User: The target is a BON domain-containing protein from an Armatimonadota bacterium.

Target sequence: MRVGCDIRSHDEQDPLSPSGDALVRQRVYDAIDAEEMLRDASIEASVTDGVALLRGEVATETQRSRIEAVVSQVEGVTGIQNEIRIRQ

Starting nanobody, numbered sequentially along the chain: QVQLQESGGGLVQAGGSLKLSCTASGLTLSTYSVGWFRQIARKKREFVASISPGSGYTNYLDSVKGRFIISRDDAKNTLYLQMNSLKPEDTAVYYCAASKIIIIRNFNREPDYWGQGTQVTVSS

The predicted pose of the binder on its target:
Amino acid sequence: MRVGCDIRSHDEQDPLSPSGDALVRQRVYDAIDAEEMLRDASIEASVTDGVALLRGEVATETQRSRIEAVVSQVEGVTGIQNEIRIRQ
Amino acid sequence: QVQLQESGGGLVQAGGSLKLSCTASGLTLSTYSVGWFRQIARKKREFVASISPGSGYTNYLDSVKGRFIISRDDAKNTLYLQMNSLKPEDTAVYYCAASKIIIIRNFNREPDYWGQGTQVTVSS
Repeated sequence: MRVGCDIRSHDEQDPLSPSGDALVRQRVYDAIDAEEMLRDASIEASVTDGVALLRGEVATETQRSRIEAVVSQVEGVTGIQNEIRIRQ
Repeated sequence: QVQLQESGGGLVQAGGSLKLSCTASGLTLSTYSVGWFRQIARKKREFVASISPGSGYTNYLDSVKGRFIISRDDAKNTLYLQMNSLKPEDTAVYYCAASKIIIIRNFNREPDYWGQGTQVTVSS
């Protein structure tokens, strides 16, 4: 339910605004969550002007590369800064 | 000193093919996100295709998907763009670029390095 004073709902849908980054961030999480091989991965994403910053740890380089590939297809993502580490 | 050098441009008939090359010196392409951009007349450079560091997953502009194929030869430190089924609207100066931030469609950051560009002209 929206409060009657919320005049920013249109801007929240704009992928080129801070609220649009929140939508893209959710799409990133949804895309990662859909991948079976990433079920045990602990990944944090933040999005700024469409650039997704990915942090966390995975067990293998294959998993890190898969996350990059998955996120690269997300609507609104314009770049990826991958800071995911391989668990040692 | 980093350099990206494009080659392979030229004049080709509609429906034809060209293969562009971009050879790097002073950097290892496989550690960068690398891609092709094009500039039509006085328009902004537009993303065409990119390939990721390491694993080599690819991204394409929708209008070139299925016609263009990006690839990388790590031993030759060279990026390629195979352009098939060329159309007059593909006429542009093509640039290769390298970036530590992975290049995706509508990339809104400045790549770390640009090539000098190579002209592709597709005649009717």

All structures and binding effects here are predictions and may be mistaken.

In the first trial, is the nanobody's Ile101Trp/Asn108Tyr variant worth synthesizing for tighter binding?

Reply: No, it is predicted to bind far worse. In CDR3, Ile101 rests on the target's Gly79, while Asn108 hydrogen-bonds to target Thr78 and the Asp49 backbone. With both replaced, no reliable binding pose emerges. The aromatic rings may be too bulky, but either mutation could be responsible.

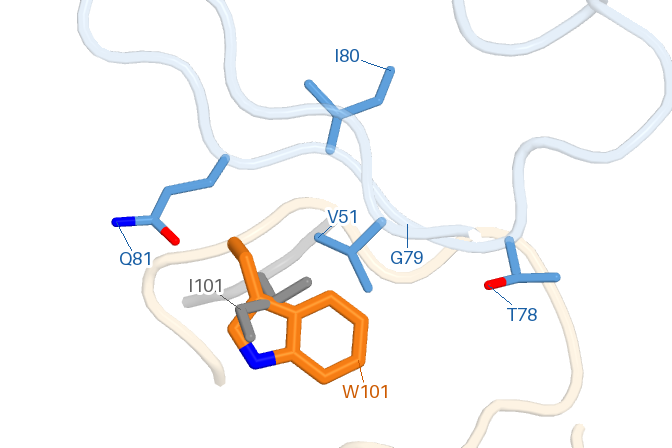
Ile101Trp near target Gly79 and Ile80, with the old side chain gray, the new one orange and target residues blue, as in all close-ups. Dashes in these pictures mark polar contacts in a single prediction; a bond that most other predictions lack is treated as absent in the text.

User: Up, down or flat: how does Ile104Thr affect binding?

Reply: Flat, by prediction. CDR3's Ile104 lies against target Ser72 and the stretch from Val77 to Ile80. Threonine keeps most of that packing and hydrogen-bonds to the target's Val77 and Thr78 backbone. Polar bonding may offset the lost hydrophobic surface. The starting design remains the template.

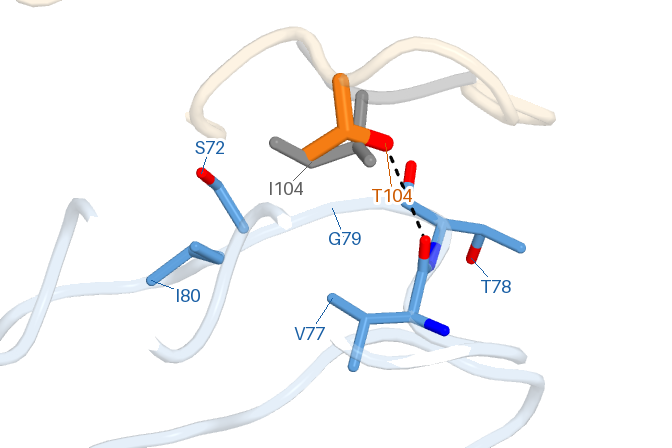
Ile104Thr beside target Ser72 and Val77 through Ile80.

User: True or false: Tyr57Val would outperform the template.

Reply: True, it is predicted to bind better. Tyr57 in CDR2 covers Glu68, Ala69 and Ser72 on the target's helix and bonds to the Glu68 backbone. Valine retains only the Ala69 contact, and the nanobody's Ile104 loses its backbone bond to target Thr78. However, the nanobody's Ser52 now hydrogen-bonds to Glu68, so a smaller side chain may let CDR2 settle better. This becomes the template.

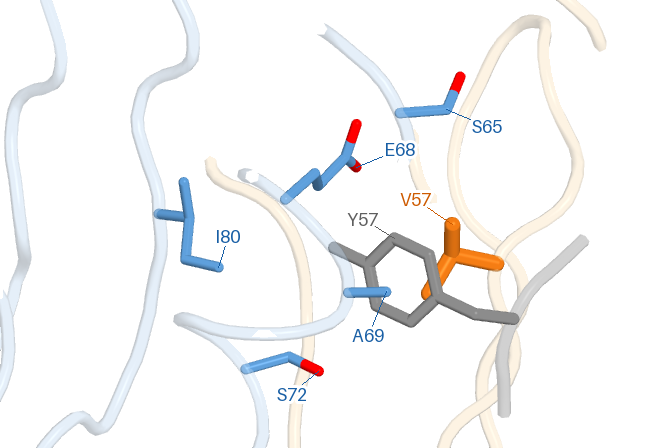
Tyr57Val facing target Glu68, Ala69 and Ser72.

User: Does Asn108Trp tend to improve or spoil binding?

Reply: It tends to spoil predicted binding. Tryptophan leans on target Ile7 and Thr78 but gives up asparagine's hydrogen bonds to Asp49 and Thr78. These target loops seem to favor the small amide over a large ring.

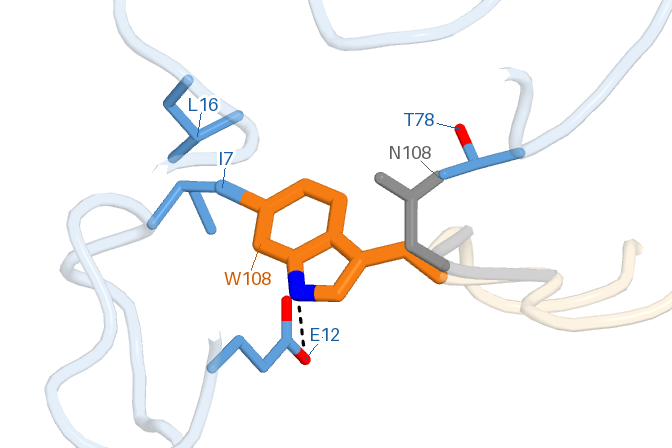
Asn108Trp near target Ile7 and Thr78, with the old binder overlaid on the new pose.

User: Tighter or looser after Asn108Ser/Arg109His?

Reply: Much looser, the prediction says. Asn108's hydrogen bonds vanish, as does the bond from its CDR3 neighbor Arg109 to the target's Thr48 backbone. Serine only grazes target Asp49, and histidine only brushes Val51, where arginine packs. Both may be too short, though their effects cannot be separated.

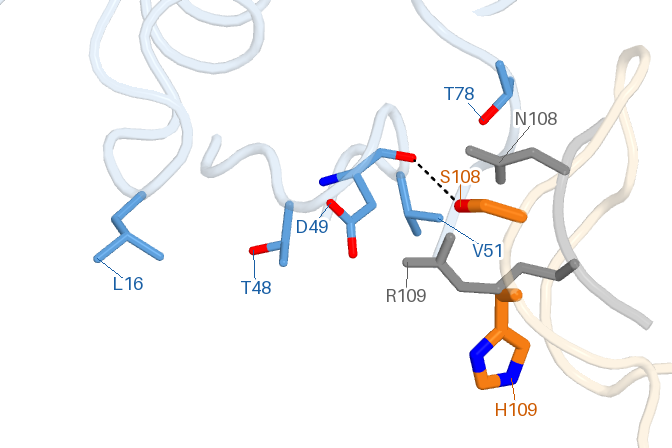
Asn108Ser/Arg109His near target Thr48, Asp49, Val51 and Thr78.

User: Tell me what Asn106Asp does to affinity.

Reply: It sharply lowers predicted affinity, leaving no dependable pose. Asn106 in CDR3 hardly meets target Thr78, so direct contacts do not explain this. Its neutral amide may help shape the loop.

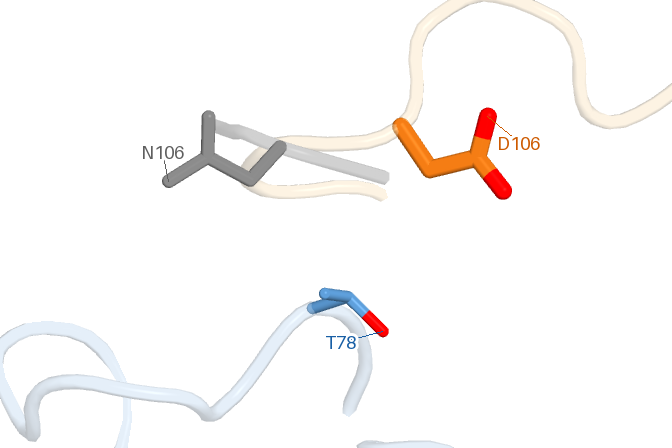
Asn106Asp beside target Thr78.

User: Is Ile102Arg/Asn108Leu worth making?

Reply: No, expect far weaker binding, with no convincing complex. CDR3's Ile102 packs against target Glu68 and Ile80 and pairs backbone to backbone with Ile80. Arginine puts a charge at that partly hydrophobic site, and leucine cannot make Asn108's side-chain hydrogen bonds. Either could be costly.

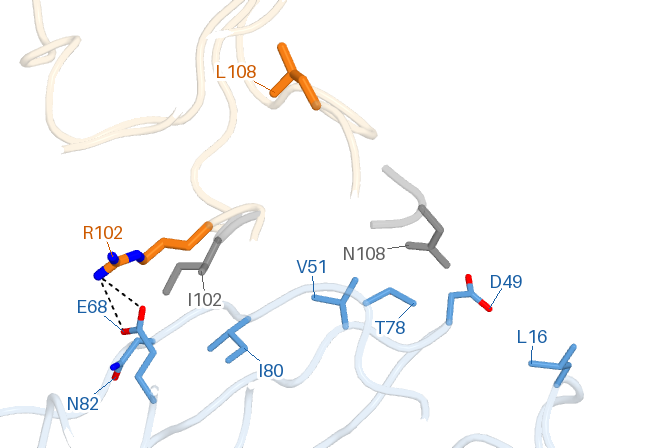
Ile102Arg/Asn108Leu near target Asp49, Glu68, Thr78 and Ile80.

User: Up, down or flat for Val57Pro?

Reply: Down, as modelled. Proline still sits on target Ala69, but the nanobody's Ser52 and Asn59 lose their hydrogen bonds to target Glu68 and Ser72. Its constrained backbone may shift CDR2, so being small is apparently not enough.

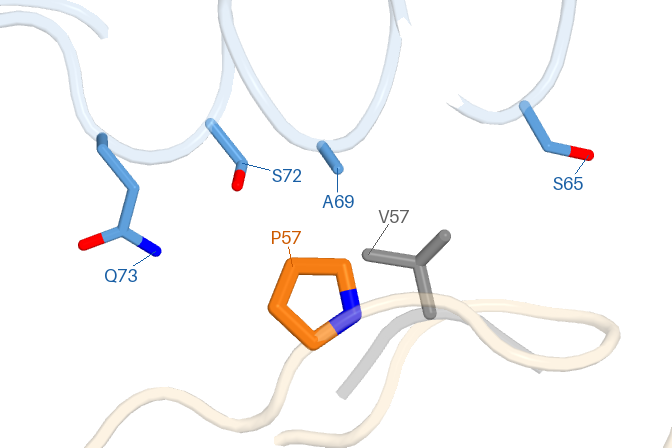
Val57Pro near target Ser65, Ala69 and Ser72.

User: True or false: Asn59His would beat the template.

Reply: False, it is expected to underperform. Asn59 in CDR2 hydrogen-bonds to target Ser72, which histidine scarcely reaches. The nanobody's Ser52 and Val57 also lose their hold on the helix, suggesting a poorer CDR2 fit.

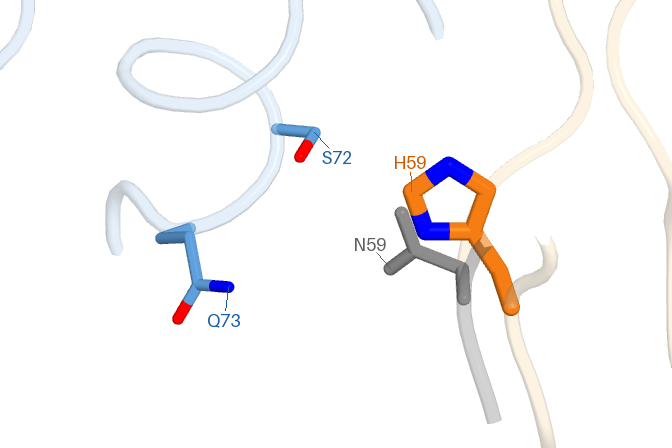
Asn59His facing target Ser72 and Gln73.

User: Does Asn106Thr/Phe107Gln improve or spoil binding?

Reply: It badly spoils predicted binding, and no trustworthy pose is found. In the template's CDR3, Asn106 skims target Thr78 and Phe107 rests on Gly79. Glycine leaves the target's strand exposed, a surface that may suit a flat ring better than glutamine. Changing Asn106 could equally be the cause.

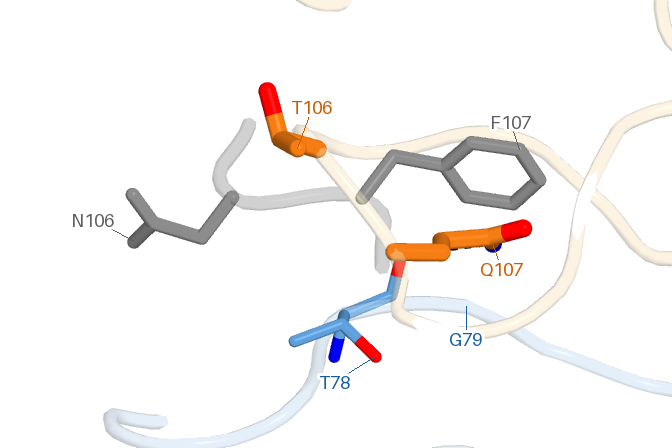
Asn106Thr/Phe107Gln near target Thr78 and Gly79.

User: Tighter or looser with Asn59Phe?

Reply: Neither, really, by prediction. Phenylalanine trades the hydrogen bond to target Ser72 for packing against it. As with histidine, the nanobody's Ser52 and Val57 lose contacts, but here the ring's packing may compensate. The template keeps Asn59.

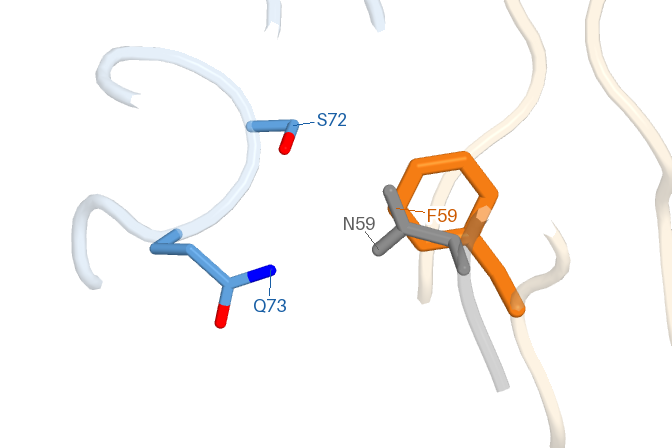
Asn59Phe facing target Ser72 and Gln73.

User: Tell me what Arg109Trp does to affinity.

Reply: It greatly lowers computed affinity, and the pose becomes uncertain. Long, flexible arginine lies along target Val51 while bonding to the Thr48 backbone. A rigid, uncharged indole probably cannot fit the same way.

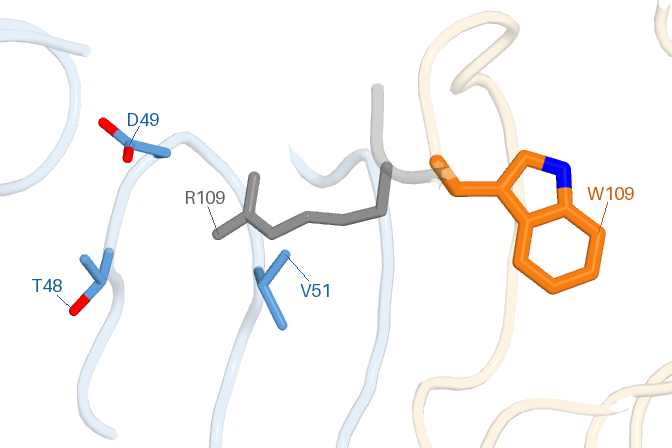
Arg109Trp near target Thr48, Asp49 and Val51.

User: Is Asn106Arg worth synthesizing?

Reply: No, it is predicted to bind much worse. Arginine, like asparagine, makes only glancing contact with target Thr78, and the nanobody's Asn59 loses its bond to target Ser72. Either charge fares badly at 106, which hints at a structural role for asparagine.

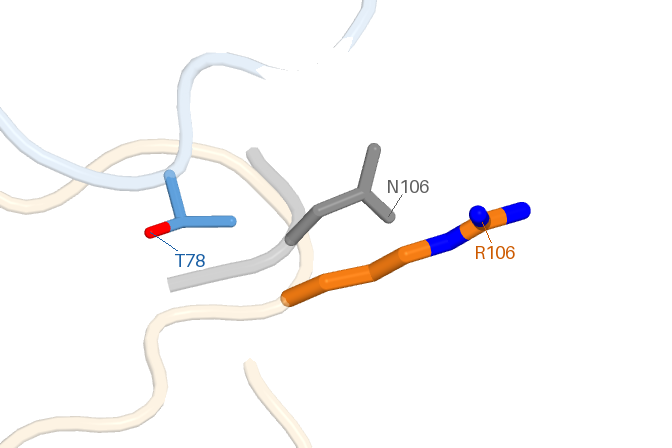
Asn106Arg beside target Thr78.

User: Up, down or flat for Val34Met/Ile104Thr?

Reply: Up, in the prediction, and both carry into the template. Thr104 again swaps packing on target Val77 for bonds to the Val77 and Thr78 backbone. The nanobody's Ser55 and Asn59 gain bonds to target Glu68 and Gln73, while its Arg109 loses its contacts. Position 34 in CDR1 has no lasting target contact with either side chain. Since Ile104Thr alone ties on the starting design, Met34 may help indirectly, but it is not tested alone.

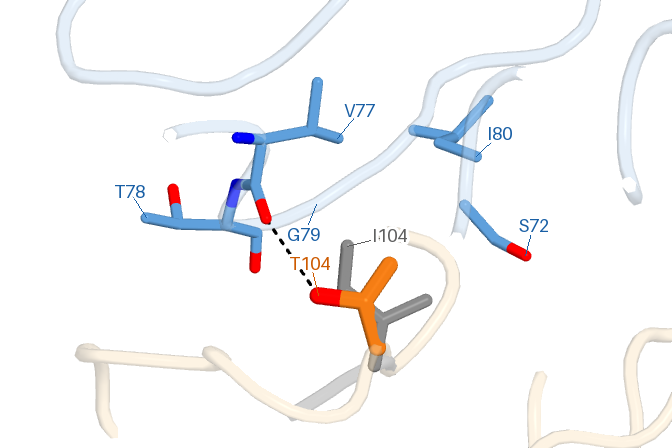
Ile104Thr against target Ser72 and Val77 through Ile80.

User: True or false: Arg105Pro would outperform the template.

Reply: True, it is modelled to bind better and becomes the template. The contacts do not explain why: CDR3's Arg105 hydrogen-bonds to target Gln73, whereas proline just brushes Ser72 and Gln73, and the nanobody's Ser55 loses its bond to target Glu68. Proline may hold the loop in a shape suited to binding.

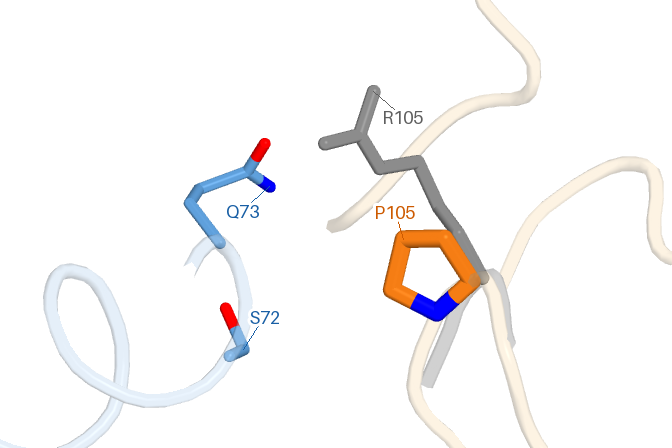
Arg105Pro near target Ser72 and Gln73.

User: Does Thr104Ile improve or spoil binding?

Reply: It seems to do neither in the prediction. Isoleucine regains packing on target Val77 but drops threonine's hydrogen bonds, and the nanobody's Asn106 slips off target Thr78. The site appears to accept either beta-branched residue. Thr104 stays.

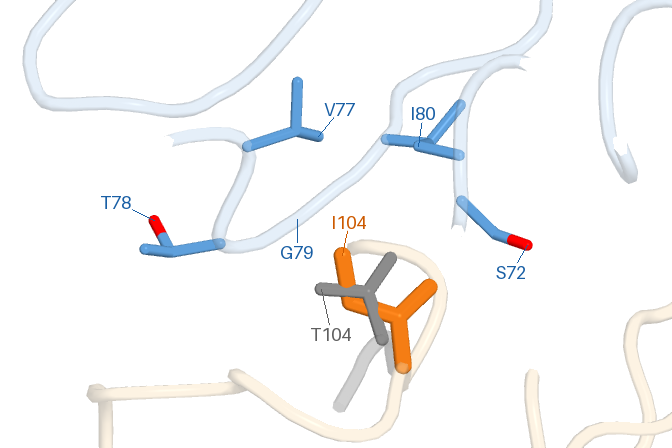
Thr104Ile against target Ser72 and Val77 through Ile80.

User: Tighter or looser after Ile101Ala/Pro105Ala?

Reply: Far looser, as computed, with no credible pose. Alanine offers less to cover target Gly79 than Ile101 does, and it lacks the rigidity of Pro105, whose own contacts are faint. Either loss could matter.

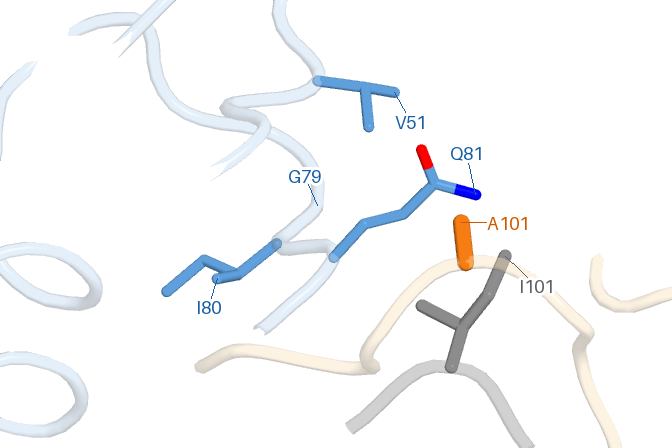
Ile101Ala near target Val51, Gly79 and Ile80.

User: Tell me what Pro105Leu does to affinity.

Reply: It lowers predicted affinity. Leucine only grazes target Ser72, and proline's light touch on Gln73 is gone. So small a contact change fits the idea that proline contributes through loop shape. Pro105 stays.

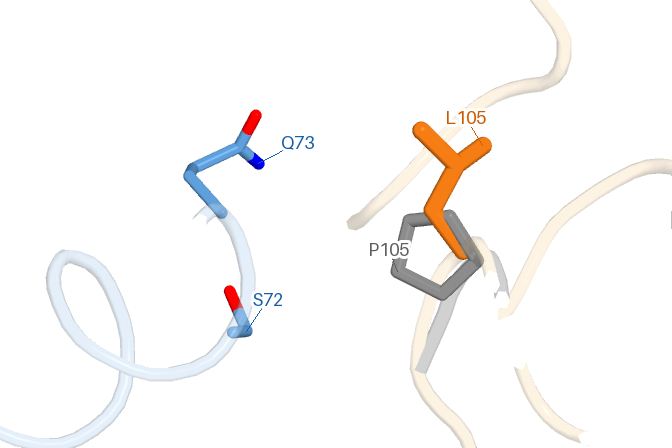
Pro105Leu near target Ser72 and Gln73.

User: Which design is best overall?

Reply: The one carrying Val34Met/Tyr57Val/Ile104Thr/Arg105Pro, which has a confidently modelled interface and is predicted to bind far better than the start.

Final sequence: QVQLQESGGGLVQAGGSLKLSCTASGLTLSTYSMGWFRQIARKKREFVASISPGSGVTNYLDSVKGRFIISRDDAKNTLYLQMNSLKPEDTAVYYCAASKIIITPNFNREPDYWGQGTQVTVSS

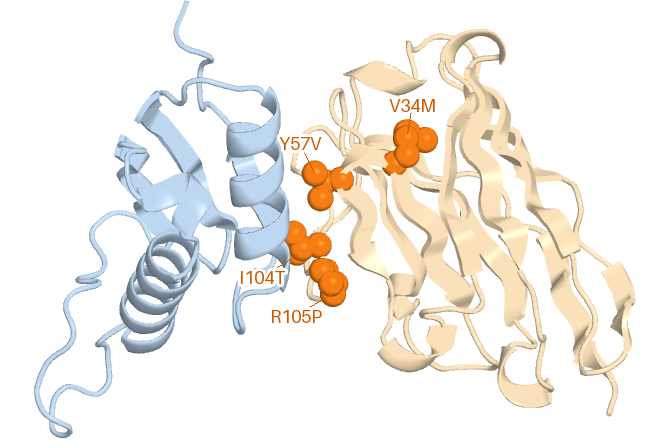
The whole final complex, with the target pale blue, the binder pale orange and side chains that differ from the start as orange spheres.

User: What does this target want from a binder?

Reply: The predictions favor a CDR3 lying along the target's Val77 to Ile80. Nanobody Ile101 covers Gly79, and Ile102 packs and pairs backbones with Ile80, although their mutations, like that of Phe107, are only tested in pairs. Position 104 takes threonine or isoleucine, and 105 does best with proline. Asn106 and Asn108 sit by target Thr78, and Arg109 by Val51.

Against the target's helix, they favor compact valine at nanobody position 57, with Ser52 bonding to target Glu68 and Asn59 to Ser72 and Gln73. Phenylalanine is tolerated at 59, and Met34 may help from outside the interface.

They disfavor charge at 106, tryptophan at 108 or 109, proline at 57, histidine at 59 and leucine in place of Pro105.